Biochemist: The target is a UBP-type domain-containing protein from the Terrabacteria group: MSCGHLTEAGTAEPGTTDECPDCVAIGNTDWVHLRSCLTCGHVGCCDSSPYRHASVHFEQTGHPVMRSIQPGESWRWCYVDEEIG

The starting minibinder, our first reference, is: DELKKLAEELKDLVKGMSEEEQKKILRDAVKEVKELGLDKDTAIAIFGAAMESKTAEEFYEKVKNEMKESGLSDKEAQKYLKIMIKNAEEIANS

Modelled complex:
């Protein structure tokens, strides 16, 4: 049974697909993968990246669900329940 | 082929487990992945492939595809599999 956050997850479009805006803002171009917040479309770098901006976004906003924007991937992750959807 | 052996081992372990046990394995593995500075999203993609694949061969092919798409080396992919196997064994022994 899916968690309620994954069931109610939004469909916000990613603000970009080519860069981590938070990294660019601090002069960093070193990220590995990008993730998109389904609540607001914020795009941040993954946890293998030096700054982990996607997780920071969760910590700052509480928005519970992100998705991969890698081509061919459709999985989502609930930070709160730590569950794949 | 060490990667293939690890994929077979994980698939065999997970095959005998309930969906709740599999979700707990992933939750615990994600905590460890984060502690090591690895990408939890890659871990989720790999373990999801283990849950969805019907055979170890199918799972291995999906791992190879993830490596290509994510730019993972063989050693990096092995790290993810080893973490998952460790956590699966802990569930099996609990």
């Amino acid at each position: 049974m899916s968690c309620g956050h994954l069931t109610e997850a939004g469909t916000a479009e990613p603000g970009t697909t080519d860069e981590c805006p938070d990294c660019v803002a601090i002069g960093n171009t070193d990220w590995v993968h990008l993730r998109s917040c389904l609540t607001c479309g914020h795009v941040g770098c993954c946890d293998s990246s030096p700054y982990r901006h996607a997780s920071v976004h969760f910590e700052q906003t509480g928005h519970p669900v992100m998705r991969s924007i890698q081509p061919g991937e459709s999985w989502r992750w609930c930070y709160v329940d730590e569950e794949i959807g | 082929d060490e990667l293939k052996k690890l994929a077979e081992e994980l698939k065999d372990l997970v095959k005998g487990m309930s969906e709740e046990e599999q979700k707990k394995i992933l939750r615990d593995a994600v905590k460890e992945v984060k502690e090591l500075g690895l990408d939890k999203d890659t871990a989720i993609a790999i373990f999801g492939a283990a849950m969805e694949s019907k055979t170890a061969e199918e799972f291995y092919e999906k791992v190879k595809n993830e490596m290509k798409e994510s730019g993972l080396s063989d050693k990096e992919a092995q790290k993810y599999l080893k973490i998952m196997i460790k956590n699966a064994e802990e569930i099996a022994n609990s």

Where does it sit?

Structural biologist: Against target strands bearing Arg35, Trp77, Glu83 and Ile84, and loops bearing His33, Asp47, Ser48 and Trp75. All structures and outcomes here are computed, not measured.

Biochemist: The first trial pairs p.Leu26Met with p.Asp39His. Binder Leu26 rests on target Trp77 and Ile84, and loop residue Asp39 on target Ser48. Is weaker binding predicted?

Structural biologist: No, comparable binding is predicted, so the reference stays. Met26 keeps only target Ile84, while His39 grazes Asp47 and Ser48.

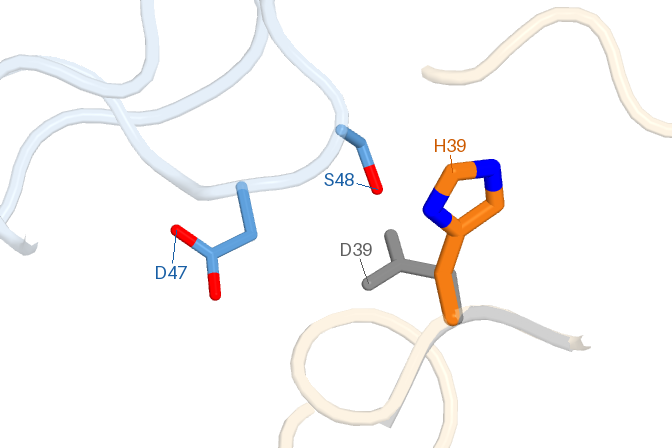
p.Asp39His near target Asp47 and Ser48, overlaid on the new pose, with old side chains gray, new ones orange and target residues blue. Only one of the repeated predictions is pictured each time, with dashes for its possible hydrogen bonds; the text counts only contacts that most of the models share.

Biochemist: Binder Asp41, in helix 3, forms a salt bridge with target Arg35. Is p.Asp39Asn with p.Asp41Gln favourable?

Structural biologist: No, it is predicted to be unfavourable. The model cannot place this variant confidently. Losing the charge facing Arg35 is a plausible cause, though both mutations remove a carboxylate.

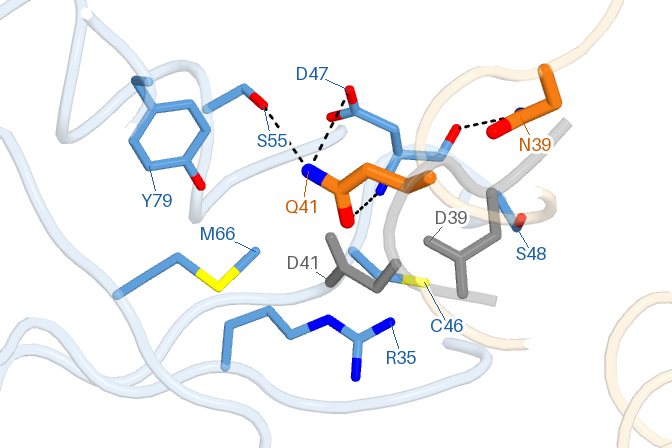
p.Asp39Asn and p.Asp41Gln near target Arg35, Asp47 and Ser48.

Biochemist: Binder Val30 touches target Trp77, and Ile44 touches both Trp75 and Trp77. Does p.Val30Leu with p.Ile44Val lose or gain predicted affinity?

Structural biologist: Neither, by prediction, so it is not kept. Both replacements retain their tryptophan contacts, suggesting some tolerance for similar aliphatic side chains.

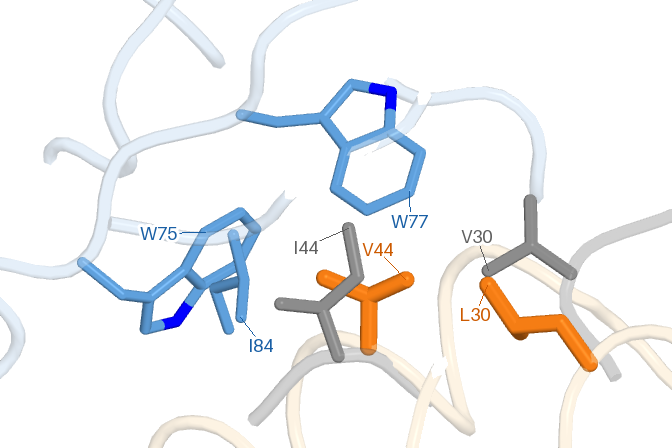
p.Val30Leu and p.Ile44Val near target Trp75, Trp77 and Ile84.

Biochemist: Say what p.Asp41Val with p.Tyr80Arg does. Asp41 has its salt bridge; binder Tyr80 has no steady target contact.

Structural biologist: The predicted interaction loosens greatly, with no reliable pose. Valine cannot pair with target Arg35, though changing Tyr80 might also disturb the binder's helix 5.

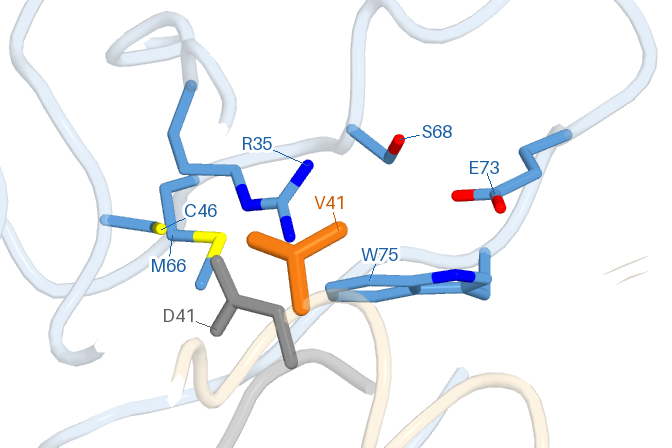
p.Asp41Val, overlaid on the earlier pose, near target Arg35 and Cys46.

Biochemist: Imagine p.Lys23Tyr with p.Tyr80Lys. Binder Lys23 lies against target Glu83 in a salt bridge. How would the computed affinity compare?

Structural biologist: Predicted affinity is lower, and placement is uncertain. Tyrosine lacks the charge that suits Glu83, but Tyr80 changes too, so blame cannot be assigned.

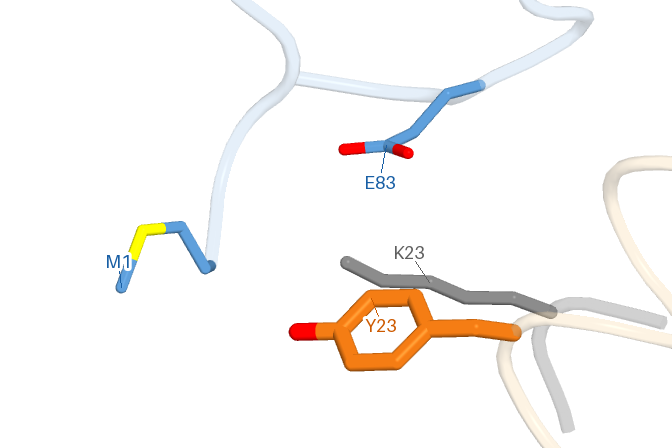
p.Lys23Tyr, overlaid on the earlier pose, near target Met1 and Glu83.

Biochemist: Is weaker binding expected from p.Asp39Val alone, replacing the aspartate beside target Ser48?

Structural biologist: No, better binding is expected, and this becomes the reference. Val39 sits against target Asp47, and binder Glu52 gains contact with Trp75. Removing negative charge near Asp47 may help, but the earlier histidine and asparagine pairs brought no gain, so valine's nonpolar shape may matter too.

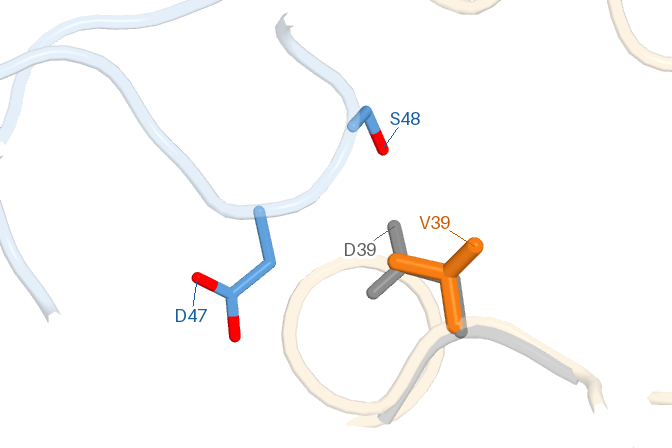
p.Asp39Val, overlaid on the new pose, near target Asp47 and Ser48.

Biochemist: Binder Gly48 skims target Trp75 and Ile84; binder Glu69 leans on and hydrogen-bonds to target His33. Is p.Gly48Ala with p.Glu69Asp favourable?

Structural biologist: Yes, the prediction is favourable, and both carry forward. Ala48 packs against Trp75, and Asp69 keeps the His33 contacts. The added methyl may fill a gap and steady helix 3, although neither mutation is isolated.

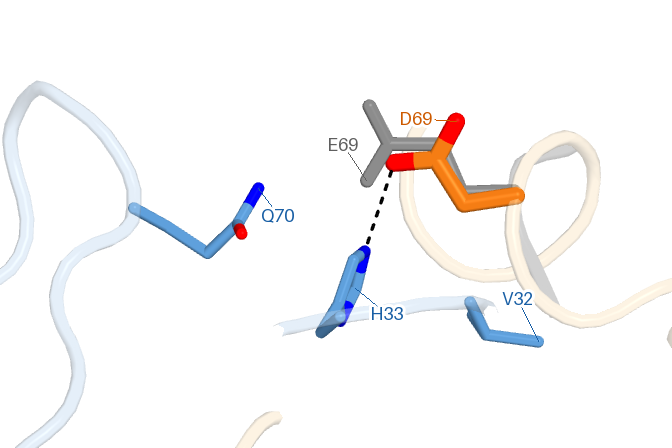
p.Glu69Asp near target Val32, His33 and Gln70.

Biochemist: Binder Thr42 hydrogen-bonds to target Ser48, while binder Ser70 only brushes that serine and Val32. Does p.Thr42Leu with p.Ser70Asn lose or gain modelled affinity?

Structural biologist: It gains predicted affinity and becomes the reference. Leu42 hardly reaches Ser48, but Asn70 takes over the hydrogen bond, perhaps thanks to its longer reach. Binder Arg27 also gains a bond to target Glu82's backbone.

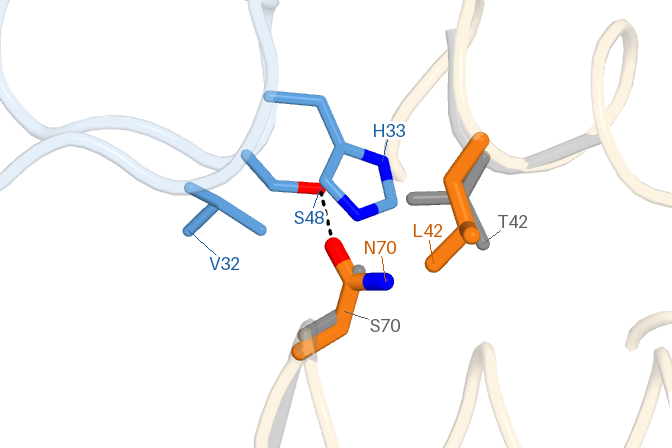
p.Thr42Leu and p.Ser70Asn near target Val32, His33 and Ser48.

Biochemist: Say what p.Ile44Leu with p.Glu52Gln does. Ile44 contacts both tryptophans; binder Glu52 hydrogen-bonds to target Ser74 and the backbone of Ser74 and Trp75.

Structural biologist: It loosens the modelled interaction. Leu44 retains the tryptophans, but Gln52 bonds to target Gly72's backbone instead, and binder Lys23 and Arg27 lose bonds to the target backbone. Glutamate may anchor that loop better, though leucine's shape could also matter.

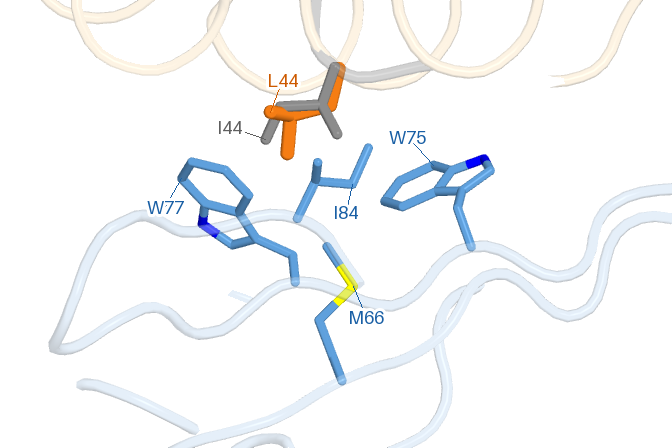
p.Ile44Leu near target Met66, Trp75, Trp77 and Ile84.

Biochemist: Imagine p.Lys40Leu with p.Asp69Ile. Binder Lys40 forms a salt bridge with target Asp47, and Asp69 bonds to target His33. How would the expected affinity compare?

Structural biologist: It is predicted to fall below the reference. Leu40 merely grazes target Trp77, and Ile69 touches His33 without bonding. Binder Glu66 picks up a bond to His33, apparently too little to offset the lost polar contacts.

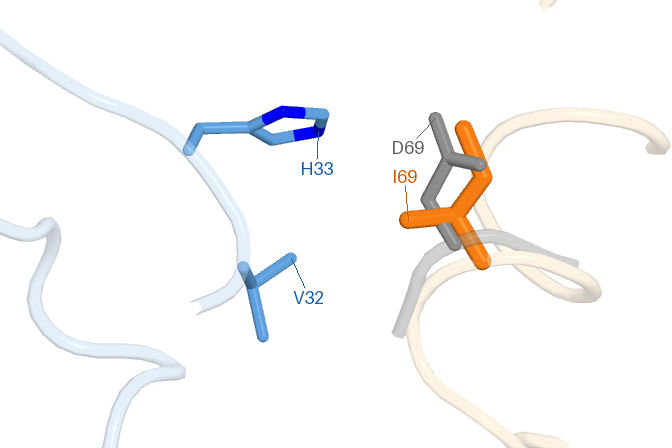
p.Asp69Ile near target Val32 and His33.

Biochemist: Besides pairing with target Arg35, Asp41 now nestles against Cys46 and Asp47, bonding to the latter's backbone. Binder Ala45 touches target Trp75. Is weaker binding predicted for p.Asp41Tyr with p.Ala45Arg?

Structural biologist: Yes, far weaker binding is predicted, with no trustworthy pose. Both larger side chains probably crowd the interface, and arginine could repel Arg35.

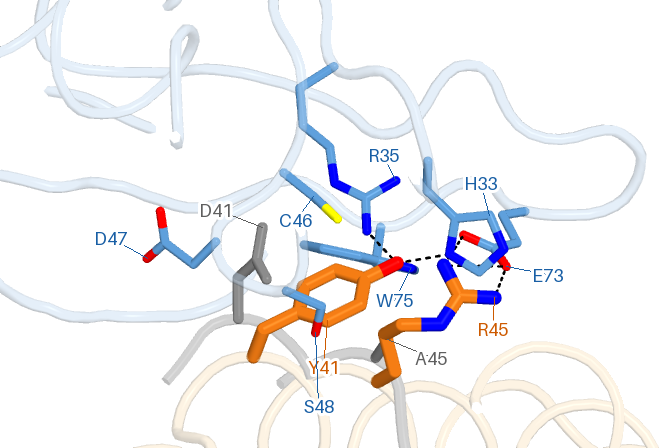
p.Asp41Tyr and p.Ala45Arg near target Arg35, Asp47 and Trp75.

Biochemist: Binder Glu32, in helix 2, makes no lasting target contact. Is p.Glu32Asp favourable?

Structural biologist: It is predicted to be neutral and is not kept. Asp32 preserves the charge and likewise stays clear of the target.

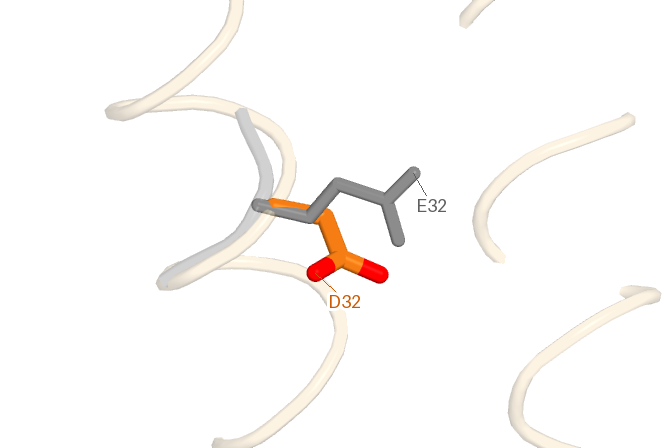
p.Glu32Asp, with no target residue close enough to draw.

Biochemist: In helix 4, binder Lys62 has no steady partner, and Glu66 lies near the similarly charged target Glu73. Does p.Lys62Arg with p.Glu66Leu lose or gain computed affinity?

Structural biologist: It gains in the prediction, giving a new reference. Arg62 lightly touches target Gly72 and Glu73, and Leu66 brushes His33 and Glu73. With such faint contacts, relief of repulsion is a likely reason, though the mutations are not separated.

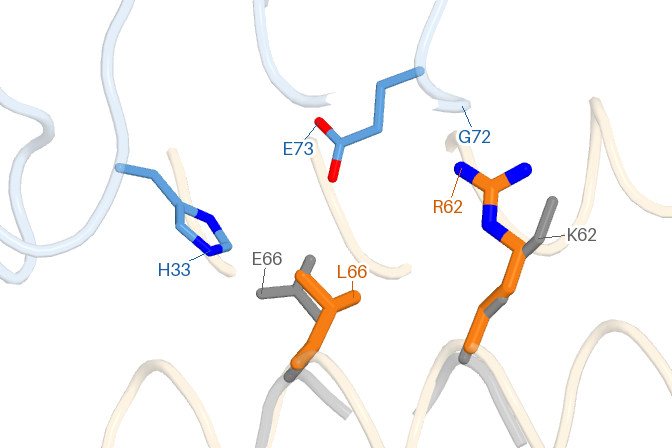
p.Lys62Arg and p.Glu66Leu near target His33, Gly72 and Glu73.

Biochemist: Say what p.Ala45Val does, where alanine meets target Trp75.

Structural biologist: It loosens the predicted interaction. Val45 still meets Trp75, but binder Asp41 loses contact with target Cys46. This suggests that even modest extra bulk disturbs the fit.

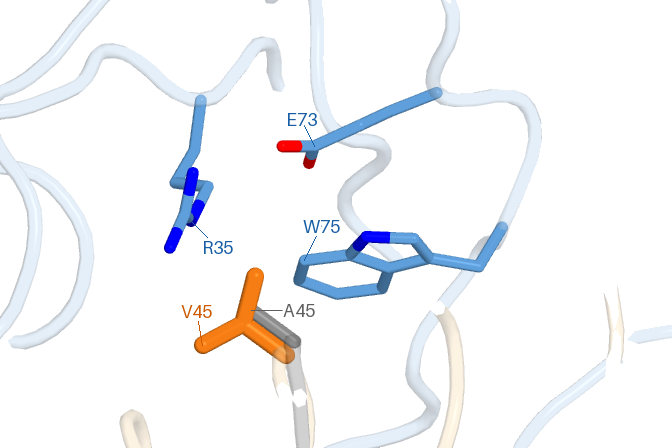
p.Ala45Val near target Arg35, Glu73 and Trp75.

Biochemist: Imagine p.Glu20Phe with p.Asp41Met. Binder Glu20 hydrogen-bonds to target Met1's backbone, and Asp41 holds Arg35 and Asp47's backbone. How would the modelled affinity compare?

Structural biologist: Predicted affinity is far lower, and no convincing pose emerges. Neither replacement can reproduce those polar contacts. Every variant lacking Asp41 fares worse, which implicates it, although each carries a second mutation.

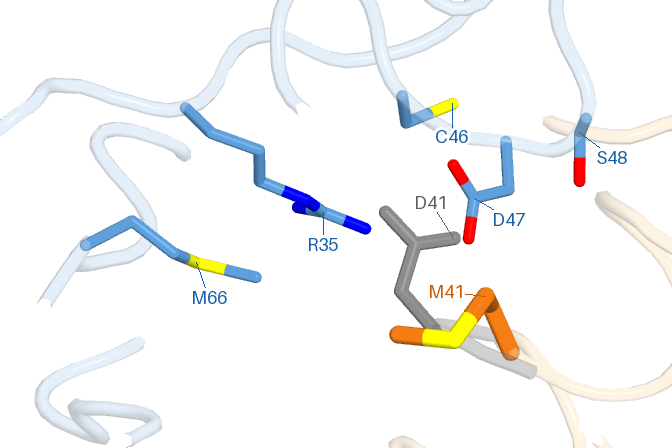
p.Asp41Met, overlaid on the earlier pose, near target Arg35, Cys46 and Asp47.

Biochemist: Is weaker binding expected from p.Ile44Phe with p.Ala45Leu? Both original residues touch target Trp75, and Ile44 also touches Trp77.

Structural biologist: Yes, much weaker binding is expected, and the model finds no dependable placement. Added bulk probably keeps helix 3 from seating against the tryptophans, consistent with the Val45 result.

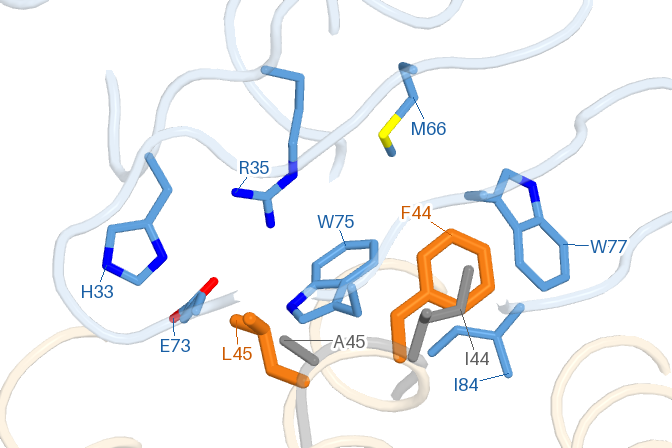
p.Ile44Phe and p.Ala45Leu near target Arg35, Trp75 and Trp77.

Biochemist: Which design is best overall?

Structural biologist: The one carrying p.Asp39Val, p.Thr42Leu, p.Gly48Ala, p.Lys62Arg, p.Glu66Leu, p.Glu69Asp and p.Ser70Asn. It is predicted to bind far better than the start, with a confident interface.

Its sequence is: DELKKLAEELKDLVKGMSEEEQKKILRDAVKEVKELGLVKDLAIAIFAAAMESKTAEEFYERVKNLMKDNGLSDKEAQKYLKIMIKNAEEIANS

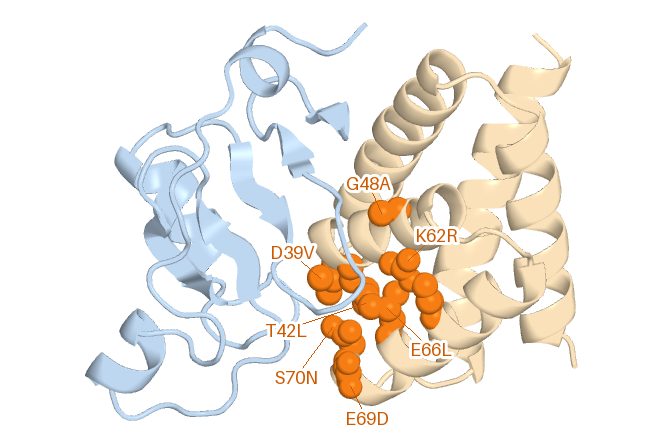
The final complex, target pale blue and binder pale orange, with side chains that differ from the start as orange spheres.

Biochemist: What does this target want from a binder?

Structural biologist: The predictions favor compact nonpolar side chains over target Trp75, Trp77 and Ile84, supplied by binder Leu26, Ile44, Ala45, Ala48 and Met51. Around them, they favor complementary charges: binder Asp41 facing target Arg35, Lys40 facing Asp47, Lys23 and Arg27 facing Glu83, and Lys34 facing Glu82. Hydrogen bonds run from binder Glu52 to the target's Ser74 and Trp75 loop, Asp69 to His33, and Asn70 to Ser48.

They also favor valine at binder position 39 and, less certainly, no acid at 66. They argue against replacing Asp41, enlarging Ala45, or trading the polar anchors for hydrophobic side chains.